# Antibody Fv variants against an Algoriphagus response regulator receiver domain

The binder, an antibody Fv, covered a surface of helix, strand and loop on a response regulator receiver domain-containing protein from Algoriphagus. This surface mixed aliphatic side chains with polar and charged ones.

Target sequence: MLSTPIHRILLLDDDRIQKILTEKRLLKINSGIEFVYFDLPSKALDYLKTEQVDVLLVDLNLPEMSGWEFVDEVEKVSSKSKVILQSGSVEKEELHRANSDVRISDIFEKPLSESDLRSILGL

Starting design: VH: EVQLVQSGAEVKKPGSSVKVSCKASGYSFGFLANHWVRQAPGQGLEWIGEIIPFFAETKYNQKFKDRATLTVDKSTSTAYMELSSLRSEDTAVYYCARREGVNKYAGIGVWGQGTLVTVSS VL: DIQMTQSPSSVSASVGDRVTITCKASQSIKKYLAWYQQKPGKSPKLLIYKVGNRYSGVPSRFSDSGSGTDFTLTISSLQPEDFATYFCQQHYSLPLTFGGGTKVEIK

Predicted complex (target, then binder):
């Protein structure tokens, strides 16, 4: 599933260290990627009402709502974004849930490696 | 490059076992299901089972449940399929393959080159 | 187990022809069907999954349709490199099951 080049990635994660690491590694792979970051789900949802992103990288543990609830809210705004989940620790139950949800493309453990990010970019 | 590289062809006697290896490279060997499929000469494809490497969680085609064992070695990113009590009808090319994402409705897009197992007396 | 029945078992066609292959499931698999191409001595190659989702690098002349139990793979303009055997496969439930295959021969 690699028909469209990836230009814009949105990260939703309230951990600023993860934001810095992810941004640094992503831009090292492809400096032309537009990296959009939010630490609050409500602000990310407001952004998505008027903007399109190719990839939504969503932490499961967020303020205001879970990453799962965020995915439910994104569906209401008709996003065509590829949804990828991340977590500090992926439990078996979370993997099984993602396995059965057609909206979820992939799941990764933080911190995301260069290999993980290349996979996300379809490289 | 995403690749699955399998061990070489084997000739086995009836009643013995075979263990085929499948080394993964170019992706995170953990949450994506690794599948095993076989193809007898001139025949179609038959699913043996799958394993999710991170949890070593397996599911088997009931036909093979008592004879097939799927395992992984995460330190070498290698999956293994062992088939015991071999019979001549087990002569086939055995493939390892990977699903194209965590979603079970994704296709099986990456295939190993296949391993011919010949069972003869 | 869900049985997958393909037809025809073989077809002989010329370059440029439209080729249609059908696949029937013994019970509903919704849209969870994949198509594979296999050339002699090679591994299967994924073409399309979940009806309508063309895999990376697959030419647009390959398309599919269907839902429930009846499915079709279409090659809109057959090319010399399309000589191969084609398999359908349901990915709705375990065990995963494949059709018997359709051999496409180029005249």
């Amino acid at each position: 599933m690699l028909s469209t080049p990836i230009h814009r990635i949105l990260l939703l994660d309230d951990d600023r260290i993860q934001k810095i690491l992810t941004e640094k590694r992503l831009l090292k792979i492809n400096s032309g990627i537009e990296f959009v970051y939010f630490d609050l789900p409500s602000k990310a949802l407001d952004y998505l009402k008027t903007e399109q992103v190719d990839v939504l990288l969503v932490d499961l543990n967020l303020p205001e709502m879970s990453g799962w609830e965020f995915v439910d809210e994104v569906e209401k705004v008709s996003s065509k974004s590829k949804v990828i989940l991340q977590s500090g620790s992926v439990e078996k139950e979370e993997l099984h849930r993602a396995n059965s949800d057609v909206r979820i493309s992939d799941i990764f453990e933080k911190p995301l490696s260069e290999s993980d990010l290349r996979s996300i970019l379809g490289l | 490059e995403v690749q699955l590289v399998q061990s070489g062809a084997e000739v086995k006697k009836p009643g013995s076992s075979v263990k085929v290896s499948c080394k993964a490279s170019g992706y995170s060997f953990g949450f994506l299901a690794n599948h095993w499929v076989r193809q007898a000469p001139g025949q179609g494809l038959e699913w043996i089972g799958e394993i999710i490497p991170f949890f070593a969680e397996t599911k088997y085609n009931q036909k093979f449940k008592d004879r097939a064992t799927l395992t992984v070695d995460k330190s070498t990113s290698t999956a293994y399929m062992e088939l015991s009590s071999l019979r001549s009808e087990d002569t086939a090319v055995y493939y390892c393959a990977r699903r194209e994402g965590v979603n079970k409705y994704a296709g099986i897009g990456v295939w190993g080159q296949g391993t011919l197992v010949t069972v003869s007396s | 187990d869900i049985q997958m029945t393909q037809s025809p078992s073989s077809v002989s066609a010329s370059v440029g022809d439209r080729v249609t292959i059908t696949c029937k499931a013994s019970q509903s698999i919704k849209k969870y069907l994949a198509w594979y191409q296999q050339k002699p001595g090679k591994s299967p190659k994924l073409l399309i999954y979940k009806v309508g989702n063309r895999y990376s690098g697959v030419p647009s002349r390959f398309s599919d349709s269907g839902s429930g139990t009846d499915f079709t793979l279409t090659i809109s303009s057959l090319q010399p490199e399309d000589f191969a055997t084609y398999f359908c496969q349901q990915h709705y439930s375990l065990p995963l099951t494949f059709g018997g295959g359709t051999k496409v021969e180029i005249k």

Residues are numbered sequentially along each chain, without an antibody numbering scheme. All structures and outcomes were computed, and none was verified in the laboratory. Each step made one mutation in the running best, initially the starting design.

## Step 1: heavy-chain p.Ile52Ser

The CDR-H2 mutation p.Ile52Ser came out far behind in the prediction. Isoleucine had rested against target Leu95, on a helix, and the serine variant could not be placed reliably. A small polar side chain probably covered that leucine poorly.

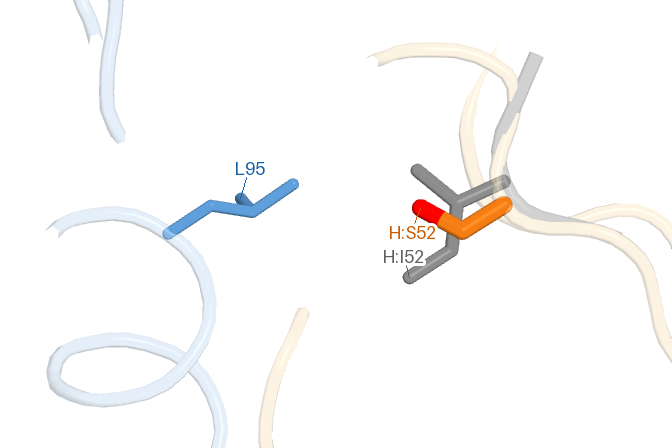
Heavy-chain p.Ile52Ser is overlaid on the earlier pose near target Leu95, with the old side chain gray, the new one orange and the target blue. Only one of the repeated predictions is pictured each time, with dashes for its possible hydrogen bonds; the description keeps to bonds found in a majority of the models.

## Step 2: heavy-chain p.Tyr27Asn

In CDR-H1, p.Tyr27Asn produced a large predicted loss. Tyrosine had only grazed target Ser115, yet its replacement left the binding geometry uncertain. So faint a contact did not explain the loss; the ring may have supported the loop.

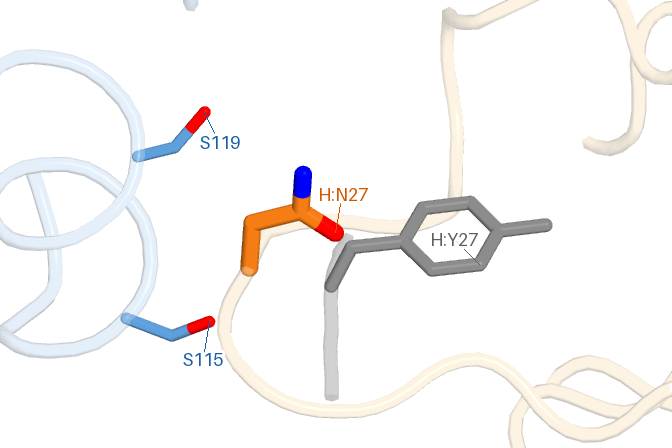
Heavy-chain p.Tyr27Asn is shown with target Ser115 and Ser119.

## Step 3: light-chain p.Tyr32Leu

The CDR-L1 variant p.Tyr32Leu ranked worse than the running best. Tyrosine had brushed target Val102, and leucine gave no dependable complex. The aromatic ring possibly helped position neighbouring binder loops.

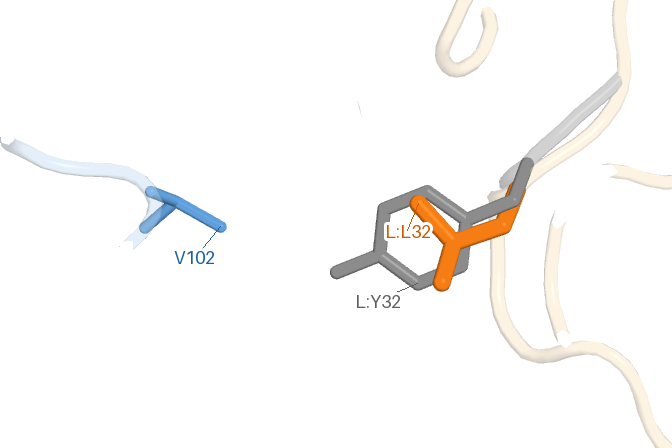
Light-chain p.Tyr32Leu is shown with target Val102.

## Step 4: heavy-chain p.Val102Ser

In CDR-H3, p.Val102Ser was expected to reduce affinity sharply. The valine had nestled against target Ala98, Asp106 and Ile107, while its backbone hydrogen-bonded to target Asn99 and the backbone of target Ser105. No reliable arrangement emerged with serine. Because serine retains the same backbone groups, lost nonpolar packing was the likelier cause.

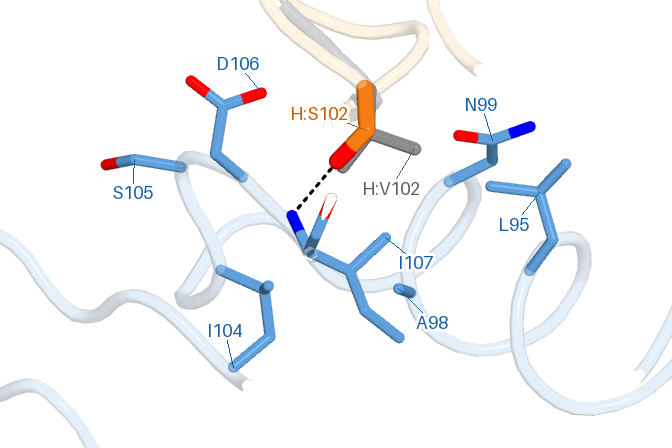
Heavy-chain p.Val102Ser appears among target residues including Ala98, Asn99, Ser105, Asp106 and Ile107.

## Step 5: heavy-chain p.Lys104Pro

With p.Lys104Pro in CDR-H3, the design ranked far worse. Lysine had lain against target Asn99, their backbones joined by a hydrogen bond, whereas the variant's placement was unresolved. Proline lacks an amide hydrogen and restricts the backbone, either of which could have disrupted this pairing.

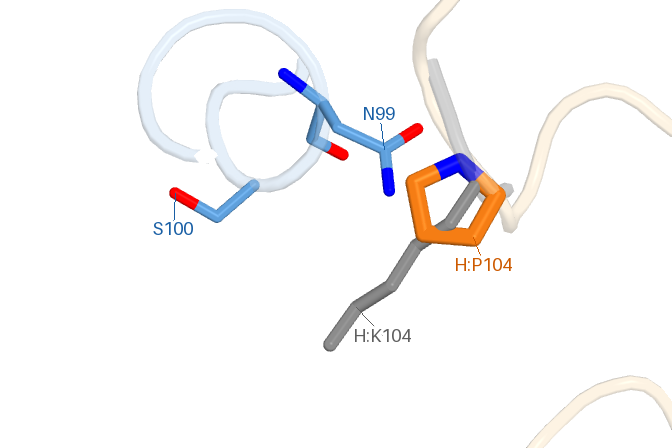
Heavy-chain p.Lys104Pro is shown with target Asn99 and Ser100.

## Step 6: heavy-chain p.Ser28Ile

The CDR-H1 variant p.Ser28Ile was expected to be a weaker binder. Serine had hydrogen-bonded to target Asp116; isoleucine yielded no trustworthy pose. A bulkier, nonpolar group probably suited this polar helix surface poorly.

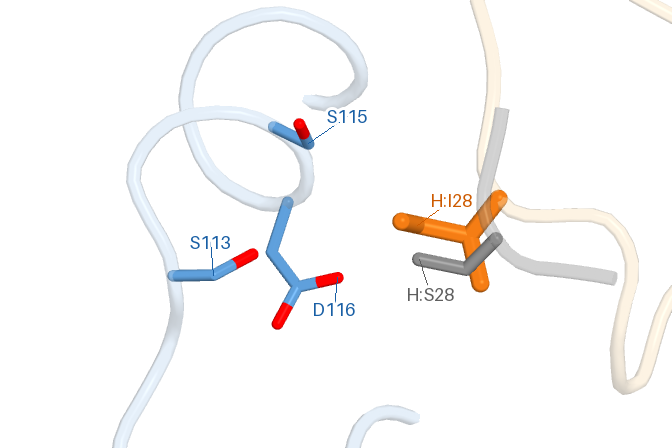
Heavy-chain p.Ser28Ile is shown with target Ser113, Ser115 and Asp116.

## Step 7: heavy-chain p.Leu32Met

Also in CDR-H1, p.Leu32Met fell far behind in the prediction. Leucine had made only glancing contact with target Asp106, and the methionine variant had no well-defined position. The contacts left this unexplained, although branched leucine may have fitted better within the binder.

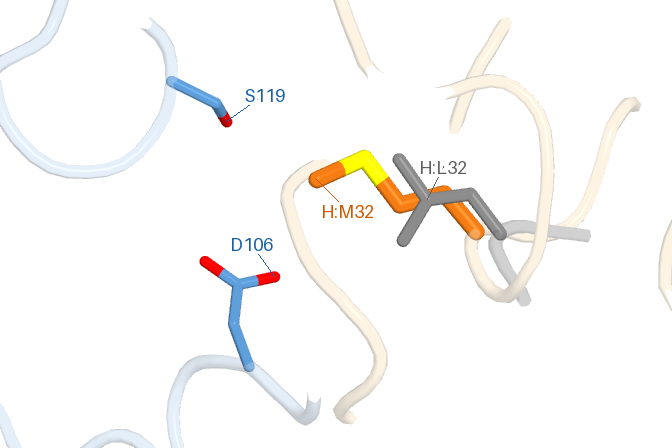
Heavy-chain p.Leu32Met is shown with target Asp106 and Ser119.

## Step 8: heavy-chain p.Phe31Met

The mutation p.Phe31Met brought a predicted loss. This CDR-H1 phenylalanine had packed against target Val90, Leu95, Ile107 and Glu109, and the complex became uncertain without it. Flexible methionine presumably filled this largely hydrophobic patch less well than a flat ring.

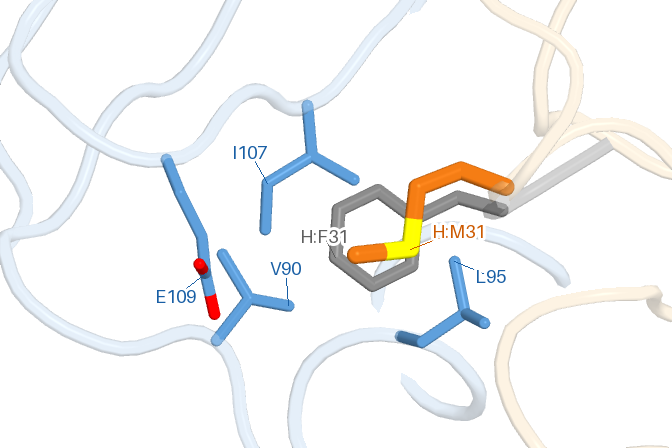
Heavy-chain p.Phe31Met is shown with target Val90, Leu95, Ile107 and Glu109.

## Step 9: heavy-chain p.Asn34Ile

At the end of CDR-H1, p.Asn34Ile came out ahead in the prediction and replaced the starting design as the running best. Neither residue contacted the target consistently, so direct contacts did not explain the gain. Isoleucine may have improved packing beneath the loops.

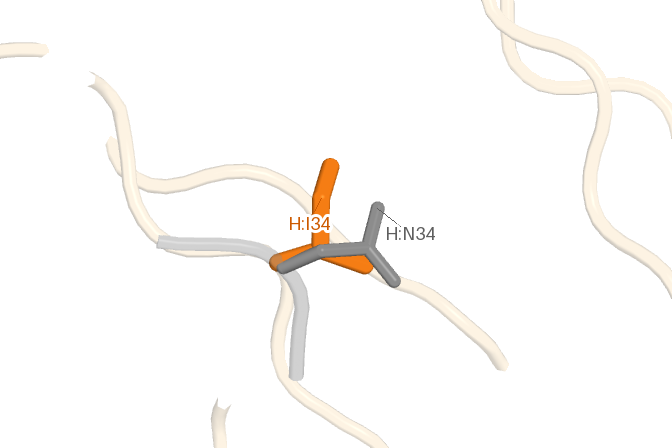
Heavy-chain p.Asn34Ile is shown with no target residue close enough to draw.

## Step 10: heavy-chain p.Gly30Lys

Adding p.Gly30Lys in CDR-H1 was expected to enhance affinity, and it was carried forward with p.Asn34Ile. Glycine had made no persistent contact, whereas lysine formed a salt bridge with target Glu109. Pairing with this acidic strand residue plausibly accounted for the gain.

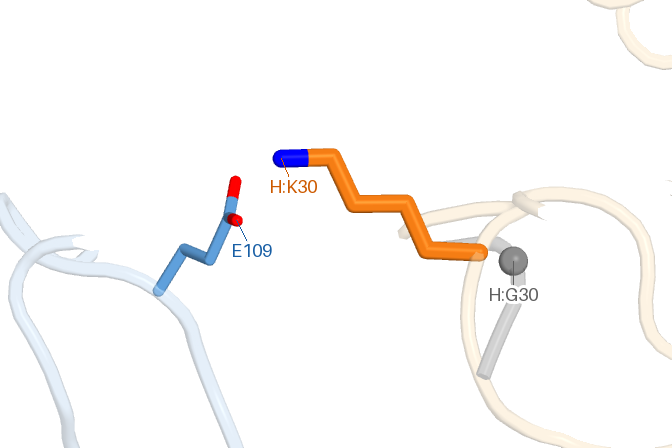
Heavy-chain p.Gly30Lys is shown with target Glu109.

## Step 11: heavy-chain p.Ser28Glu

The p.Ser28Glu variant ranked far worse than the new running best. Serine had still hydrogen-bonded to target Asp116, but glutamate left the complex poorly defined. Like isoleucine, it may have been too large, with repulsion from the aspartate as an added cost.

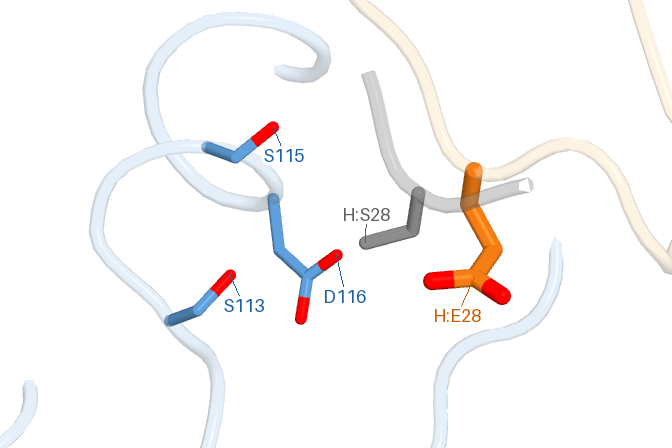
Heavy-chain p.Ser28Glu is shown with target Ser113, Ser115 and Asp116.

## Step 12: heavy-chain p.Tyr27Arg

With p.Tyr27Arg, the design was expected to be a much weaker binder. Tyrosine had skimmed target Ser115 and Ser119; arginine formed a salt bridge with target Asp106 and leaned on target Phe108 and Ser119. Heavy-chain Asn103 also gained hydrogen bonds to the target backbone at Asp101 and Val102, and heavy-chain Lys104 met target Ser100.

However, heavy-chain Ser28 lost its bond to target Asp116, and heavy-chain Phe31 lost contact with target Ile107. Removing the aromatic ring may have shifted CDR-H1 at a cost the new contacts could not repay.

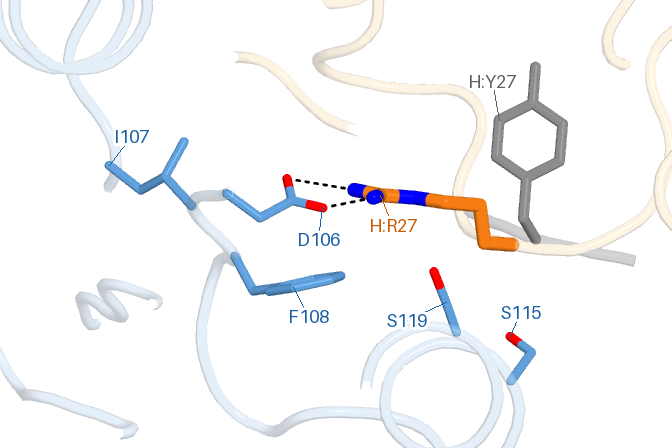
Heavy-chain p.Tyr27Arg appears among target residues including Asp106, Phe108, Ser115 and Ser119.

## Step 13: heavy-chain p.Tyr27Ala

The mutation p.Tyr27Ala led to a large predicted loss. Tyrosine's marginal contacts with target Ser115 and Ser119 gave way to an uncertain pose. Polar, charged and small replacements had all fared badly, suggesting a structural role for the ring.

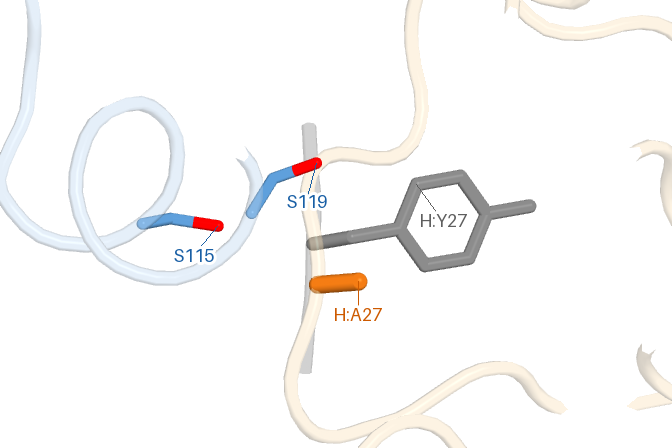
Heavy-chain p.Tyr27Ala is shown with target Ser115 and Ser119.

## Step 14: light-chain p.Tyr55Ile

In CDR-L2, p.Tyr55Ile ranked about level with the running best and was not retained. Tyrosine had no stable target contact, while isoleucine just reached target Leu2, and heavy-chain Asn103 gained packing against target Val102. These additions apparently mattered little.

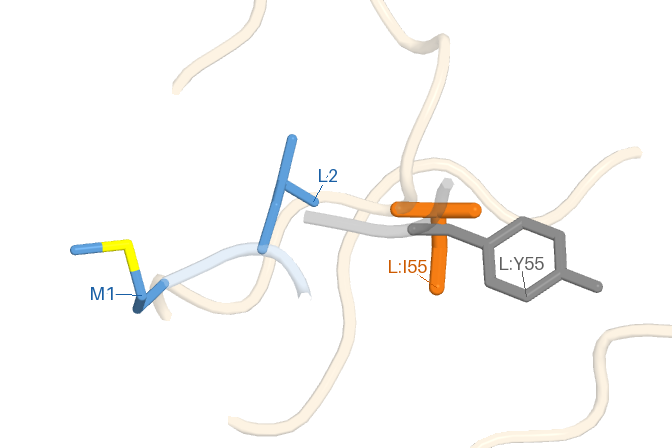
Light-chain p.Tyr55Ile is shown with target Met1 and Leu2.

## Step 15: heavy-chain p.Phe31Tyr

The mutation p.Phe31Tyr was expected to reduce affinity greatly. The ring still lay against target Val90, Leu95 and Ile107 but no longer against Glu109, while heavy-chain Asn103 gained contact with target Val102. The added hydroxyl may have been difficult to accommodate or desolvate at this patch.

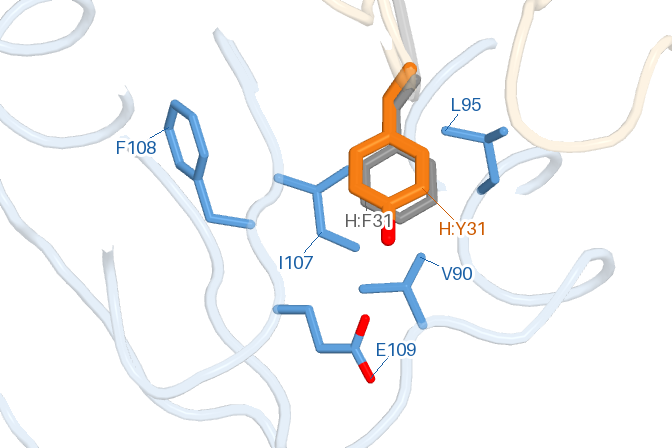
Heavy-chain p.Phe31Tyr is shown with target Val90, Leu95, Ile107, Phe108 and Glu109.

## Step 16: heavy-chain p.Phe54Ala

In CDR-H2, p.Phe54Ala gave a predicted gain and was kept. Phenylalanine had lightly touched target Val90 and Glu109, and alanine made no lasting contact. Heavy-chain Glu57, Val102 and Asn103 gained packing against target Lys92, Ile104 and Val102, respectively. Meanwhile, heavy-chain Ser28 lost its bond to target Asp116, and heavy-chain Ile52 lost its packing against target Leu95. Removing a bulky, little-used ring may have let the binder settle differently.

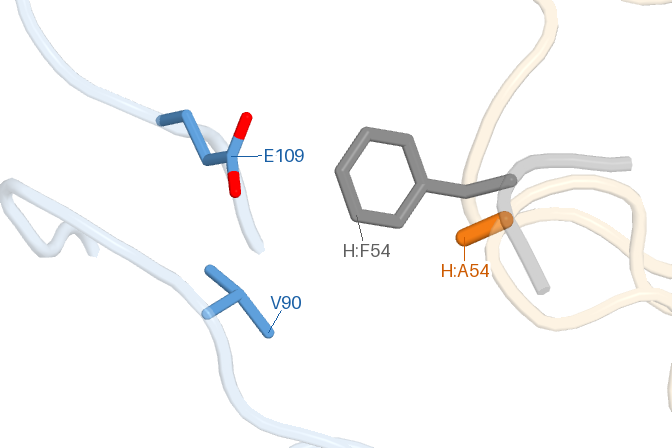
Heavy-chain p.Phe54Ala is shown with target Val90 and Glu109.

## Heavy-chain p.Gly30Lys, p.Asn34Ile and p.Phe54Ala together

The best design overall carried these three mutations. It ranked far better than the start, and its interface was predicted with confidence.

Final design: VH: EVQLVQSGAEVKKPGSSVKVSCKASGYSFKFLAIHWVRQAPGQGLEWIGEIIPAFAETKYNQKFKDRATLTVDKSTSTAYMELSSLRSEDTAVYYCARREGVNKYAGIGVWGQGTLVTVSS VL: DIQMTQSPSSVSASVGDRVTITCKASQSIKKYLAWYQQKPGKSPKLLIYKVGNRYSGVPSRFSDSGSGTDFTLTISSLQPEDFATYFCQQHYSLPLTFGGGTKVEIK

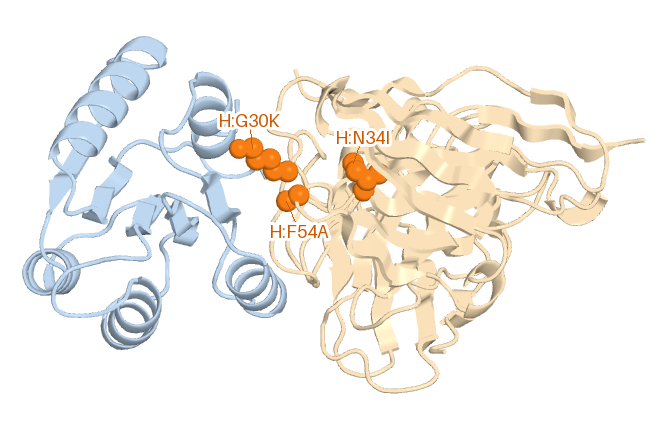
The final complex is shown with the target pale blue, the binder pale orange and side chains differing from the start as orange spheres.

## What this target wants from a binder

The predictions favored a heavy-chain interface built on hydrophobic packing. Heavy-chain Phe31 covered the patch around target Leu95 and Ile107, where neither methionine nor tyrosine served as well. Heavy-chain Val102 supplied a compact nonpolar side chain, and heavy-chain residues 102 to 104 formed hydrogen bonds involving backbone groups. Heavy-chain Phe55, Glu57 and Tyr105 also contacted the target, but alternatives were not tested.

Around this core, the predictions favored lysine at heavy-chain position 30, opposite target Glu109, along with hydrophobic isoleucine at heavy-chain 34 and small alanine at heavy-chain 54. They also favored keeping aromatic Tyr27, small polar Ser28 and branched Leu32 and Ile52 in the heavy chain, and Tyr32 in the light chain, although the Ser28 and Ile52 preferences were established before their contacts were lost.

The heavy-chain changes to avoid, by these predictions, were serine in place of Ile52 or Val102, proline at 104, and bulky or acidic groups at 28. Sparse contact did not mean that a residue was replaceable, and extra contacts did not ensure a better rank.